Q: The target is large ribosomal subunit protein eL30 from Nitrososphaerota.

Target sequence: MNIRKELEVISRTGKVTLGFRQSYLSLLNGKSKLVLLAKNCPSNIEKRIYMASKMVGVPIIKTELSSNEIGYILGKPFRVSTLTVLDPGSSNILEEVAPEVE

Starting minibinder: EEEEEEEEELDEEEEELEERASKAFEEWEELVEAGALSDEDLKILRRIFKKYLLAVEQGNHERAEKLYRIFQNIIAAIRAAAGGGAAARRRRRR

The two are predicted to dock like this:
């Protein structure tokens, strides 16, 4: 599973929400197809994202990437502990909705 | 411009509403773990709770309060039917 490379593709070709609030609203409005969490996502944020994700039926992947790494991959000057995928673009990130296969 | 996470925008009022949401979700999780929720109960509670969270984020406090009460009433009814009935009988025996 190469989440890092898929995020690079999404940053160029797709659409994501960044950060807790944008991700949370996107989930609640039914716009998100997948949630990704940094490995160091604060537990209170992770719990609230989990809550929203379960309520709307969107899968969550807790990545091996730190929030600093995710921000770097997406070309952002800030840490990203939570993001959701709105449009995978040319990435294969949505194949991760069946992470049991890994 | 300072480095900051986009997810750190909770003020005191919003924090209080989020705590309420967390407590309600914990109650919901307890019922799920106890096997007290049918698929239909799950669908109904998900819809109401989603609308509650949206109303909170929109600043629609009246709508959020109404939806929270509906959610809690449904949880209470499910608890009464599944395990809360037993707890109510134990309280009456005391």
């Amino acid at each position: 599973m190469n989440i890092r490379k898929e995020l690079e593709v999404i940053s160029r070709t797709g659409k994501v929400t960044l950060g807790f609030r944008q991700s949370y609203l996107s989930l609640l409005n039914g716009k998100s197809k997948l949630v990704l969490l940094a490995k160091n996502c604060p537990s209170n944020i992770e719990k609230r994202i989990y809550m929203a994700s379960k309520m709307v039926g969107v899968p969550i992947i807790k990545t091996e990437l730190s929030s600093n790494e995710i921000g770097y991959i997406l070309g952002k000057p800030f840490r990203v502990s939570t993001l959701t995928v709105l449009d995978p673009g040319s990435s294969n990130i949505l194949e991760e909705v069946a992470p049991e296969v890994e | 411009e300072e480095e900051e996470e986009e997810e750190e925008e909770l003020d005191e009022e919003e924090e209080e509403l989020e705590e309420r949401a967390s407590k309600a979700f914990e109650e919901w999780e307890e019922l799920v773990e106890a096997g007290a929720l049918s698929d239909e109960d799950l669908k109904i509670l998900r819809r109401i709770f989603k609308k509650y969270l949206l109303a909170v984020e929109q600043g629609n406090h009246e709508r959020a309060e109404k939806l929270y009460r509906i959610f809690q009433n449904i949880i209470a009814a499910i608890r009464a039917a599944a395990g809360g009935g037993a707890a109510a009988r134990r309280r009456r025996r005391r």

A: Every structure and effect described here comes from a prediction model, and real binding may differ.

Q: The first round makes three replacements in the binder: E3L, F25W and F49V. E3 rests on the target's F78, F25 on its Y50, M51 and M55, and F49 on the same two methionines. What happens?

A: Computed binding goes down, and the model cannot place the variant with confidence. Enlarging one ring while removing another may spoil the fit around the methionines, but no single replacement can be blamed.

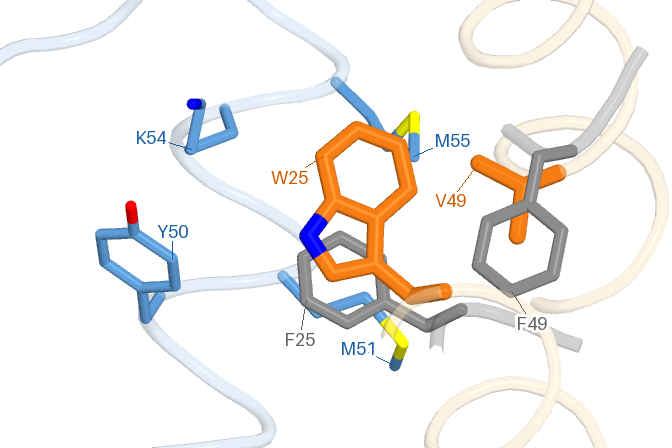
F25W and F49V overlaid on the earlier pose near target Y50, M51, K54 and M55, with old side chains gray, new ones orange and target residues blue. Throughout, dashed lines are the polar contacts of just the one model drawn; only those that persist from model to model count as bonds in the text.

Q: Next come E7R, F25V and E57V. Binder E7 grazes target I45, and F25 covers Y50, M51 and M55. E57 forms a salt bridge with target R21 and lies against Y24 and L25.

A: This lowers computed binding, and no reliable pose emerges. Valine is probably too short to span the surface F25 covers, though the other replacements could also contribute.

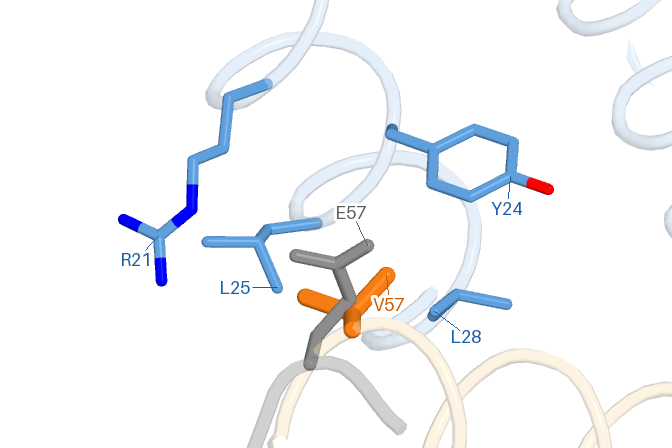
E57V beside target R21, Y24, L25 and L28.

Q: What about E7I with W28F? E7 sits in the binder's opening loop, just reaching target I45, while W28 in the first helix leans on target M55.

A: Computed binding goes up, and this becomes the running best. F28 keeps the M55 contact, and I7 has no lasting partner on the target. The smaller ring may settle more easily against the methionine, but the contacts do not show which replacement helps.

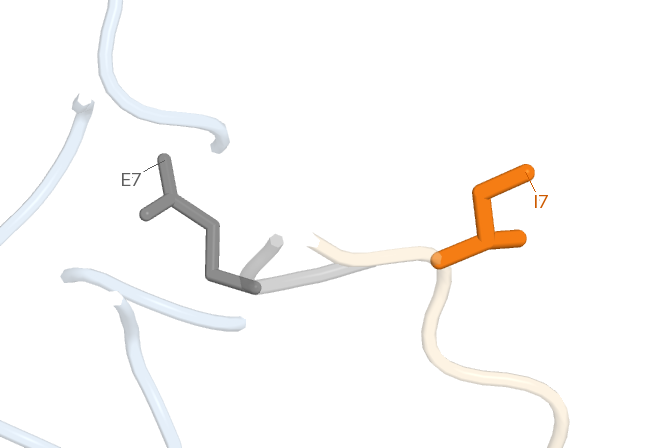
E7I, with the old binder overlaid on the new pose and no target residue close enough to draw.

Q: Onto that design go E6P, E8L and F49Y. Binder E6 brushes target G19, F20 and R21. E8 touches F20 and pairs with R48, while F49 meets M51 and M55.

A: There is a large drop in computed binding, with no trustworthy pose. The round removes a salt bridge, stiffens the loop and adds a hydroxyl beside the methionines, and any of these might matter.

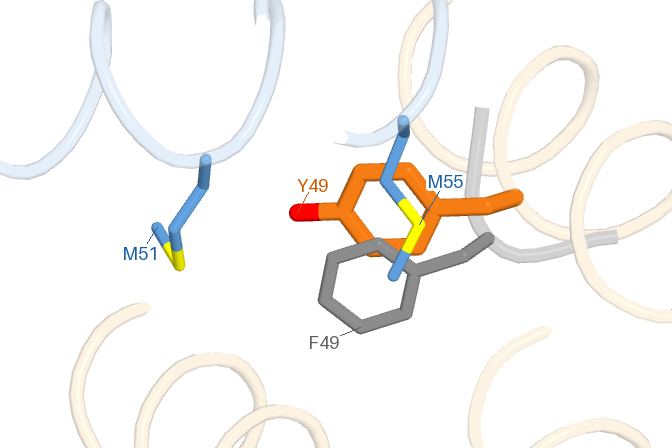
F49Y overlaid on the earlier pose, with target M51 and M55.

Q: And F49Y alone, changing only that second-helix ring against target M51 and M55?

A: Computed binding again falls sharply, and the placement is uncertain. Tyrosine is therefore enough to cause a large loss in this design. Perhaps its hydroxyl is poorly accommodated among these particular neighbours.

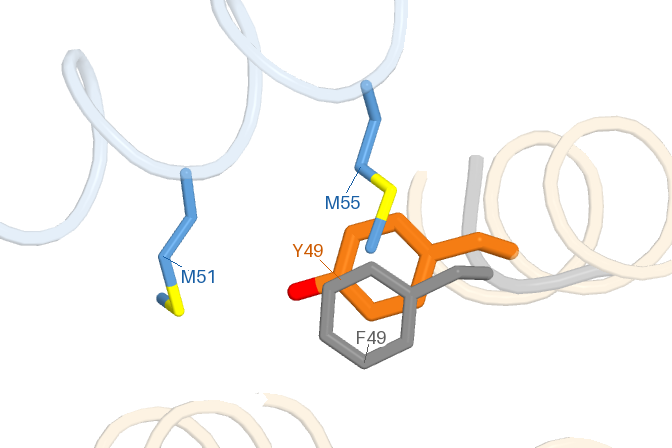
The single replacement F49Y overlaid on the earlier pose, beside target M51 and M55.

Q: The next round pairs F28Y with E57L. F28 touches target M55. In the running best, E57 forms salt bridges with target R21 and R48 and contacts Y24 and L25.

A: Computed binding is about level, so neither is kept. The pose shifts, with Y28 still on M55 and L57 against R21, Y24 and L25. Nonpolar contact may make up for the lost salt bridges, since even arginine offers a stretch of hydrocarbon to lean on.

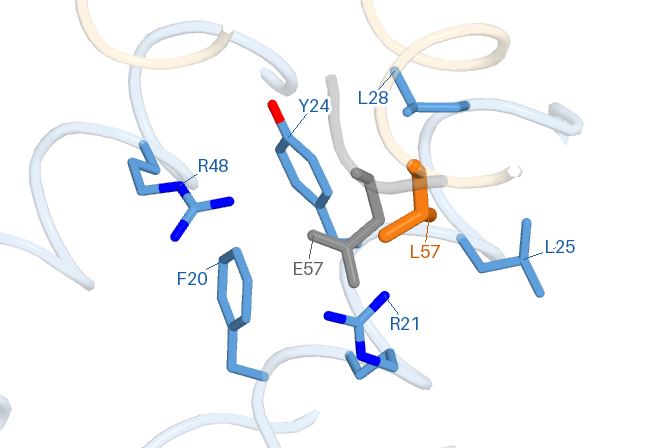
E57L among target F20, R21, Y24, L25, L28 and R48.

Q: How do F25Y, R46K and E57R fare? Binder F25 lies across target Y50, M51, K54 and M55, R46 rests on M55, and E57 pairs with the two target arginines.

A: Down goes computed binding, by a wide margin, and the model finds no convincing arrangement. A positive charge facing R21 and R48 is a plausible cause, although the hydroxyl at position 25 could also hurt.

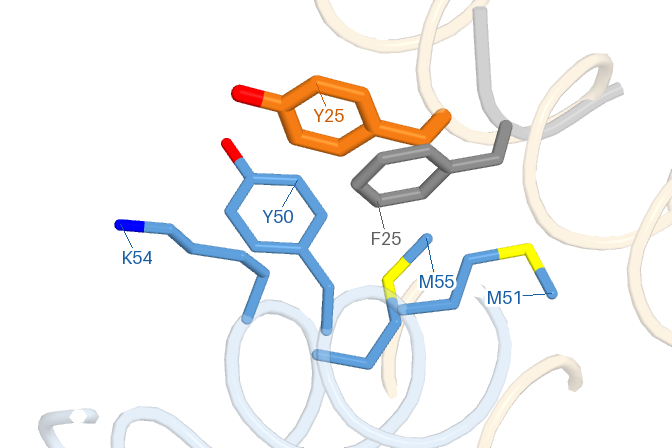
F25Y overlaid on the earlier pose, with target Y50, M51, K54 and M55.

Q: Now take E3Y, R46Q and L54F. E3 only skims target F78 and R79, R46 lies on M55, and L54 contacts target L28.

A: Computed binding drops steeply, leaving no dependable pose. Phenylalanine might crowd L28, or glutamine might cover M55 less well than arginine, but the effects cannot be separated.

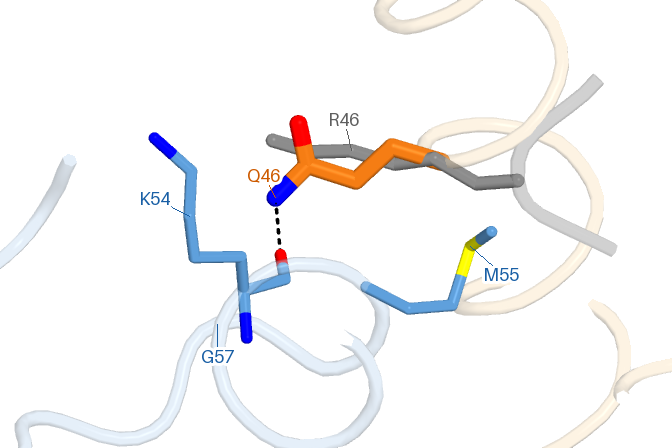
R46Q near target K54, M55 and G57.

Q: What comes of E8D, E18W and L53Y? Binder E8 and E18 both form salt bridges with target R48, and E8 also touches F20. L53 sits against target L28 and M51.

A: The result is lower computed binding and an unresolved placement. One acidic partner of R48 is shortened and the other removed, while a larger ring replaces a leucine within the interface. Either weaker charge pairing or crowding could explain it.

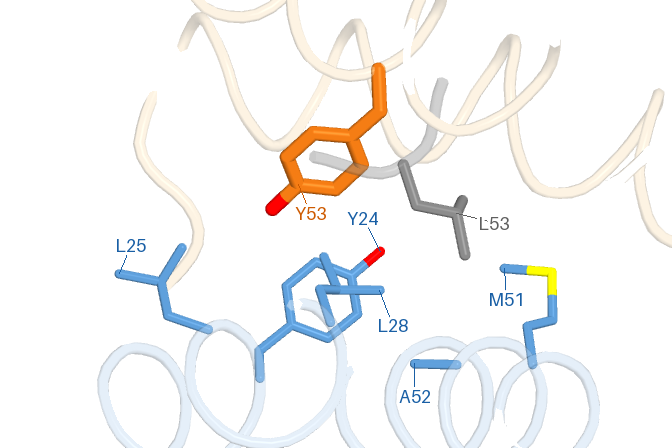
L53Y overlaid on the earlier pose, among target Y24, L25, L28, M51 and A52.

Q: Then there are L10R and E57N. L10 makes faint contact with target R48, and E57 bridges to R21 and R48 while touching Y24 and L25.

A: Computed binding declines. The binder adopts a different pose, in which N57 hydrogen-bonds to the backbone of target G30 and R10 has no stable contact. A short neutral amide seems a poor anchor at the original site.

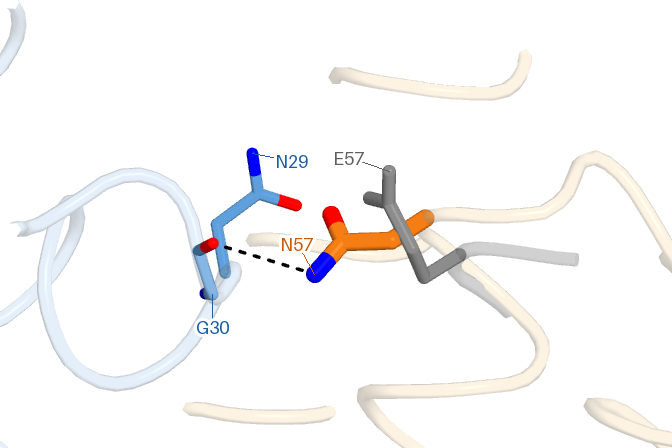
E57N with target N29 and G30, the old binder overlaid on the new pose.

Q: Suppose the only replacement is E57Q, which keeps the shape of the glutamate facing target R21 and R48 but removes its charge.

A: That also sends computed binding down. Again the pose changes, and Q57 bonds to the backbone of target G30. Taken with the leucine round, this suggests position 57 needs either negative charge or good hydrophobic contact, and an amide supplies neither.

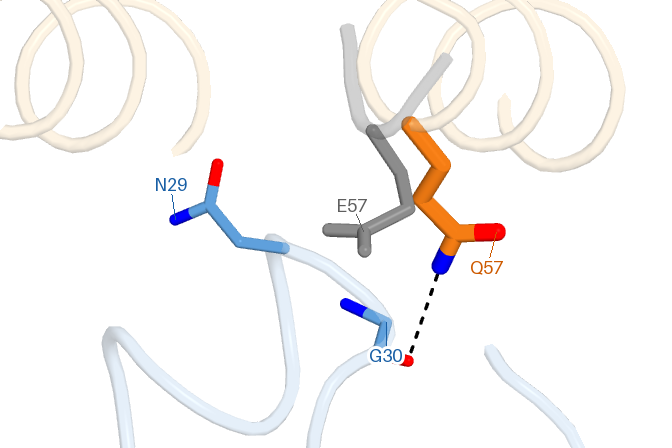
E57Q with target N29 and G30, the old binder overlaid on the new pose.

Q: What does K50R do? This lysine in the binder's second helix lies against target L28.

A: Computed binding hardly moves, and the running best stands. R50 touches target L28 and V56 and hydrogen-bonds to the L28 backbone. The extra bond brings no evident benefit, possibly because water can satisfy those groups equally well.

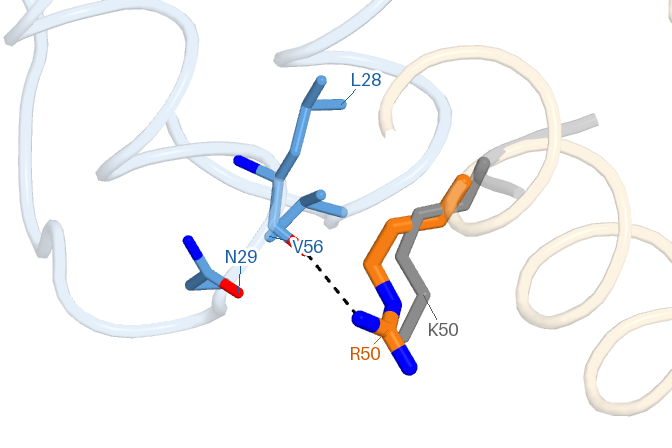
K50R beside target L28, N29 and V56.

Q: Another round combines E6Q, K50T and E57F. E6 grazes target G19, F20 and R21, and K50 touches L28. E57 has its two salt bridges and its contacts with Y24 and L25.

A: Computed binding rises, and all three enter the running best. F57 lies against target R21, Y24 and L25, T50 contacts L28 and V56, and Q6 has no consistent partner. An aromatic ring suits a surface of tyrosine, leucine and arginine, and threonine's methyl suits its nonpolar neighbours. Still, the gain belongs to the combination.

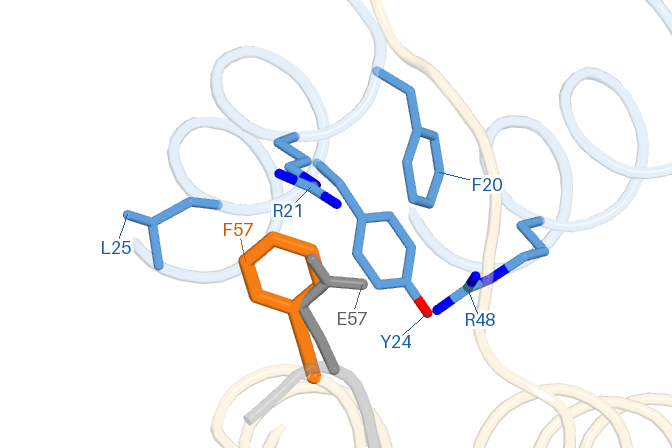
E57F among target F20, R21, Y24, L25 and R48.

Q: From there, what is the effect of F49I? In this design, binder F49 touches only target M55.

A: It brings computed binding down. I49 still reaches M55, but the pose shifts, so binder F25 loses target Y50 and F28 loses M55. New hydrogen bonds from binder R46 to the backbone of target K54 and M55, and a contact between L53 and M55, do not compensate. The ring at 49 may help position the neighbouring aromatics.

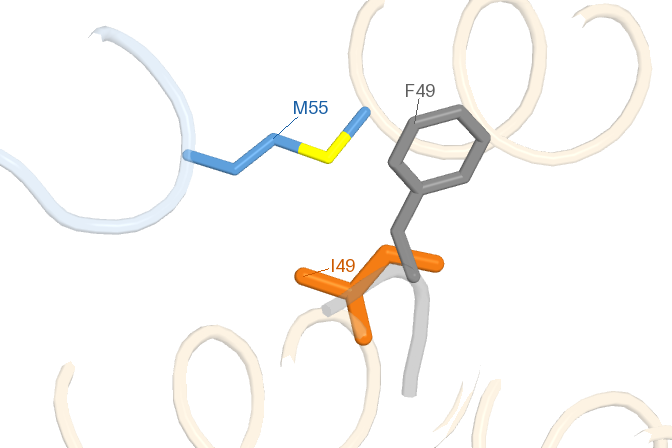
F49I against target M55.

Q: Consider L10E, S22E and R46K. L10 just reaches target R48, S22 lightly touches M51, and R46 rests on M55.

A: Computed binding stays roughly where it was, so none is carried forward. E10 finds no regular partner, E22 brushes target K47 and M51, and K46 keeps the M55 contact. Lysine's long chain apparently serves much as arginine's does, while the other two sites look peripheral.

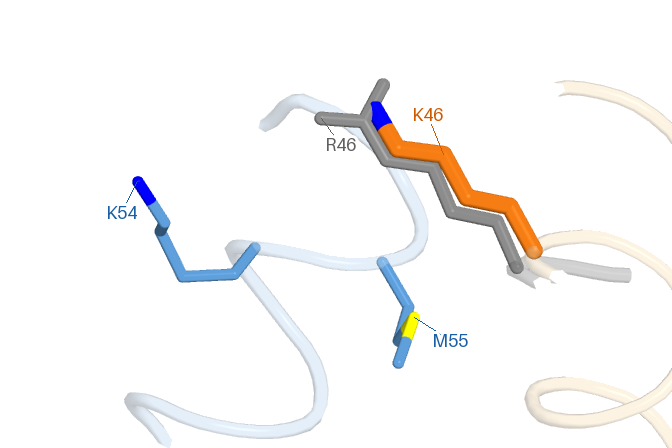
R46K with target K54 and M55.

Q: What about F49Y on the present running best, where F49 contacts target M55?

A: Computed binding goes up, and the replacement is kept. Y49 still lies on M55, so its contacts do not explain the gain. The same replacement caused a large predicted loss before E6Q, K50T and E57F were present. Those changes may seat the binder so that the hydroxyl fits.

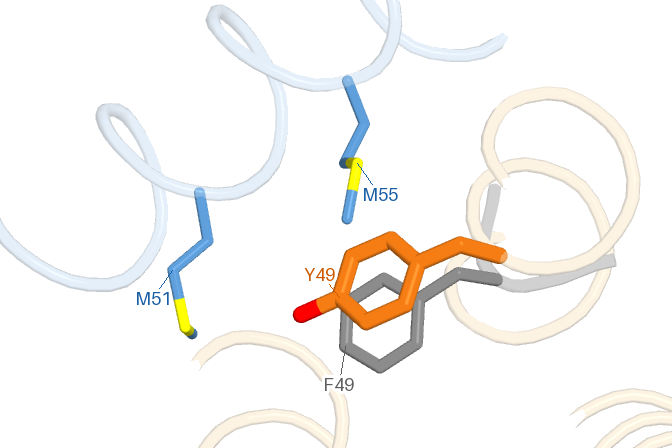
F49Y beside target M51 and M55.

Q: Which design comes out best overall?

A: The one just described, carrying E6Q, E7I, W28F, F49Y, K50T and E57F. Its computed binding is far above that of the start, and its interface is predicted with confidence.

Final minibinder: EEEEEQIEELDEEEEELEERASKAFEEFEELVEAGALSDEDLKILRRIYTKYLLAVFQGNHERAEKLYRIFQNIIAAIRAAAGGGAAARRRRRR

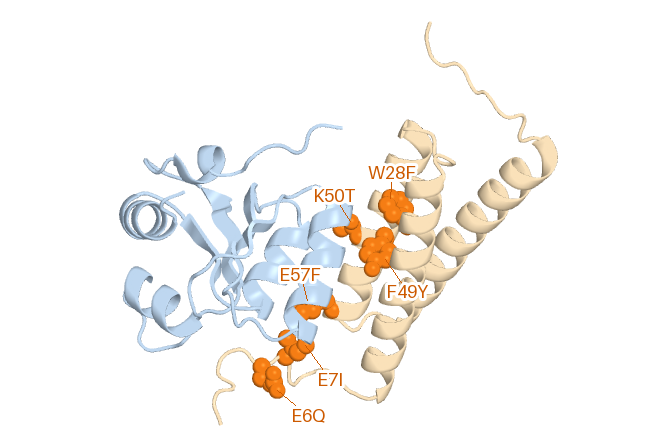
The final complex, with the target pale blue, the binder pale orange and side chains that differ from the start as orange spheres.

Q: So what does this target want from a binder?

A: The predictions favor two helices covering a largely nonpolar surface. Binder F25, F28 and Y49, along with a long arginine or lysine at 46, surround target M55, and F25 extends to Y50, M51 and K54. Binder T50, L53 and L54 gather around target L28, with T50 also reaching V56 and L53 reaching A52. Phenylalanine at 57 covers target R21, Y24 and L25.

Polar contacts complete the modelled interface. Binder E18 pairs with target R48, and in the loop E5 hydrogen-bonds to S81 while E2 rests on R79.

The predictions argue against neutral amides at 57 and small branched side chains at 49. Arginine at 57, replacing F25 or E18, and large rings at 53 or 54 also look unfavorable, though these appear only in combinations. Tyrosine at 49 is favored only in the design that already carries Q6, T50 and F57, so a replacement has to be judged together with the rest of the binder.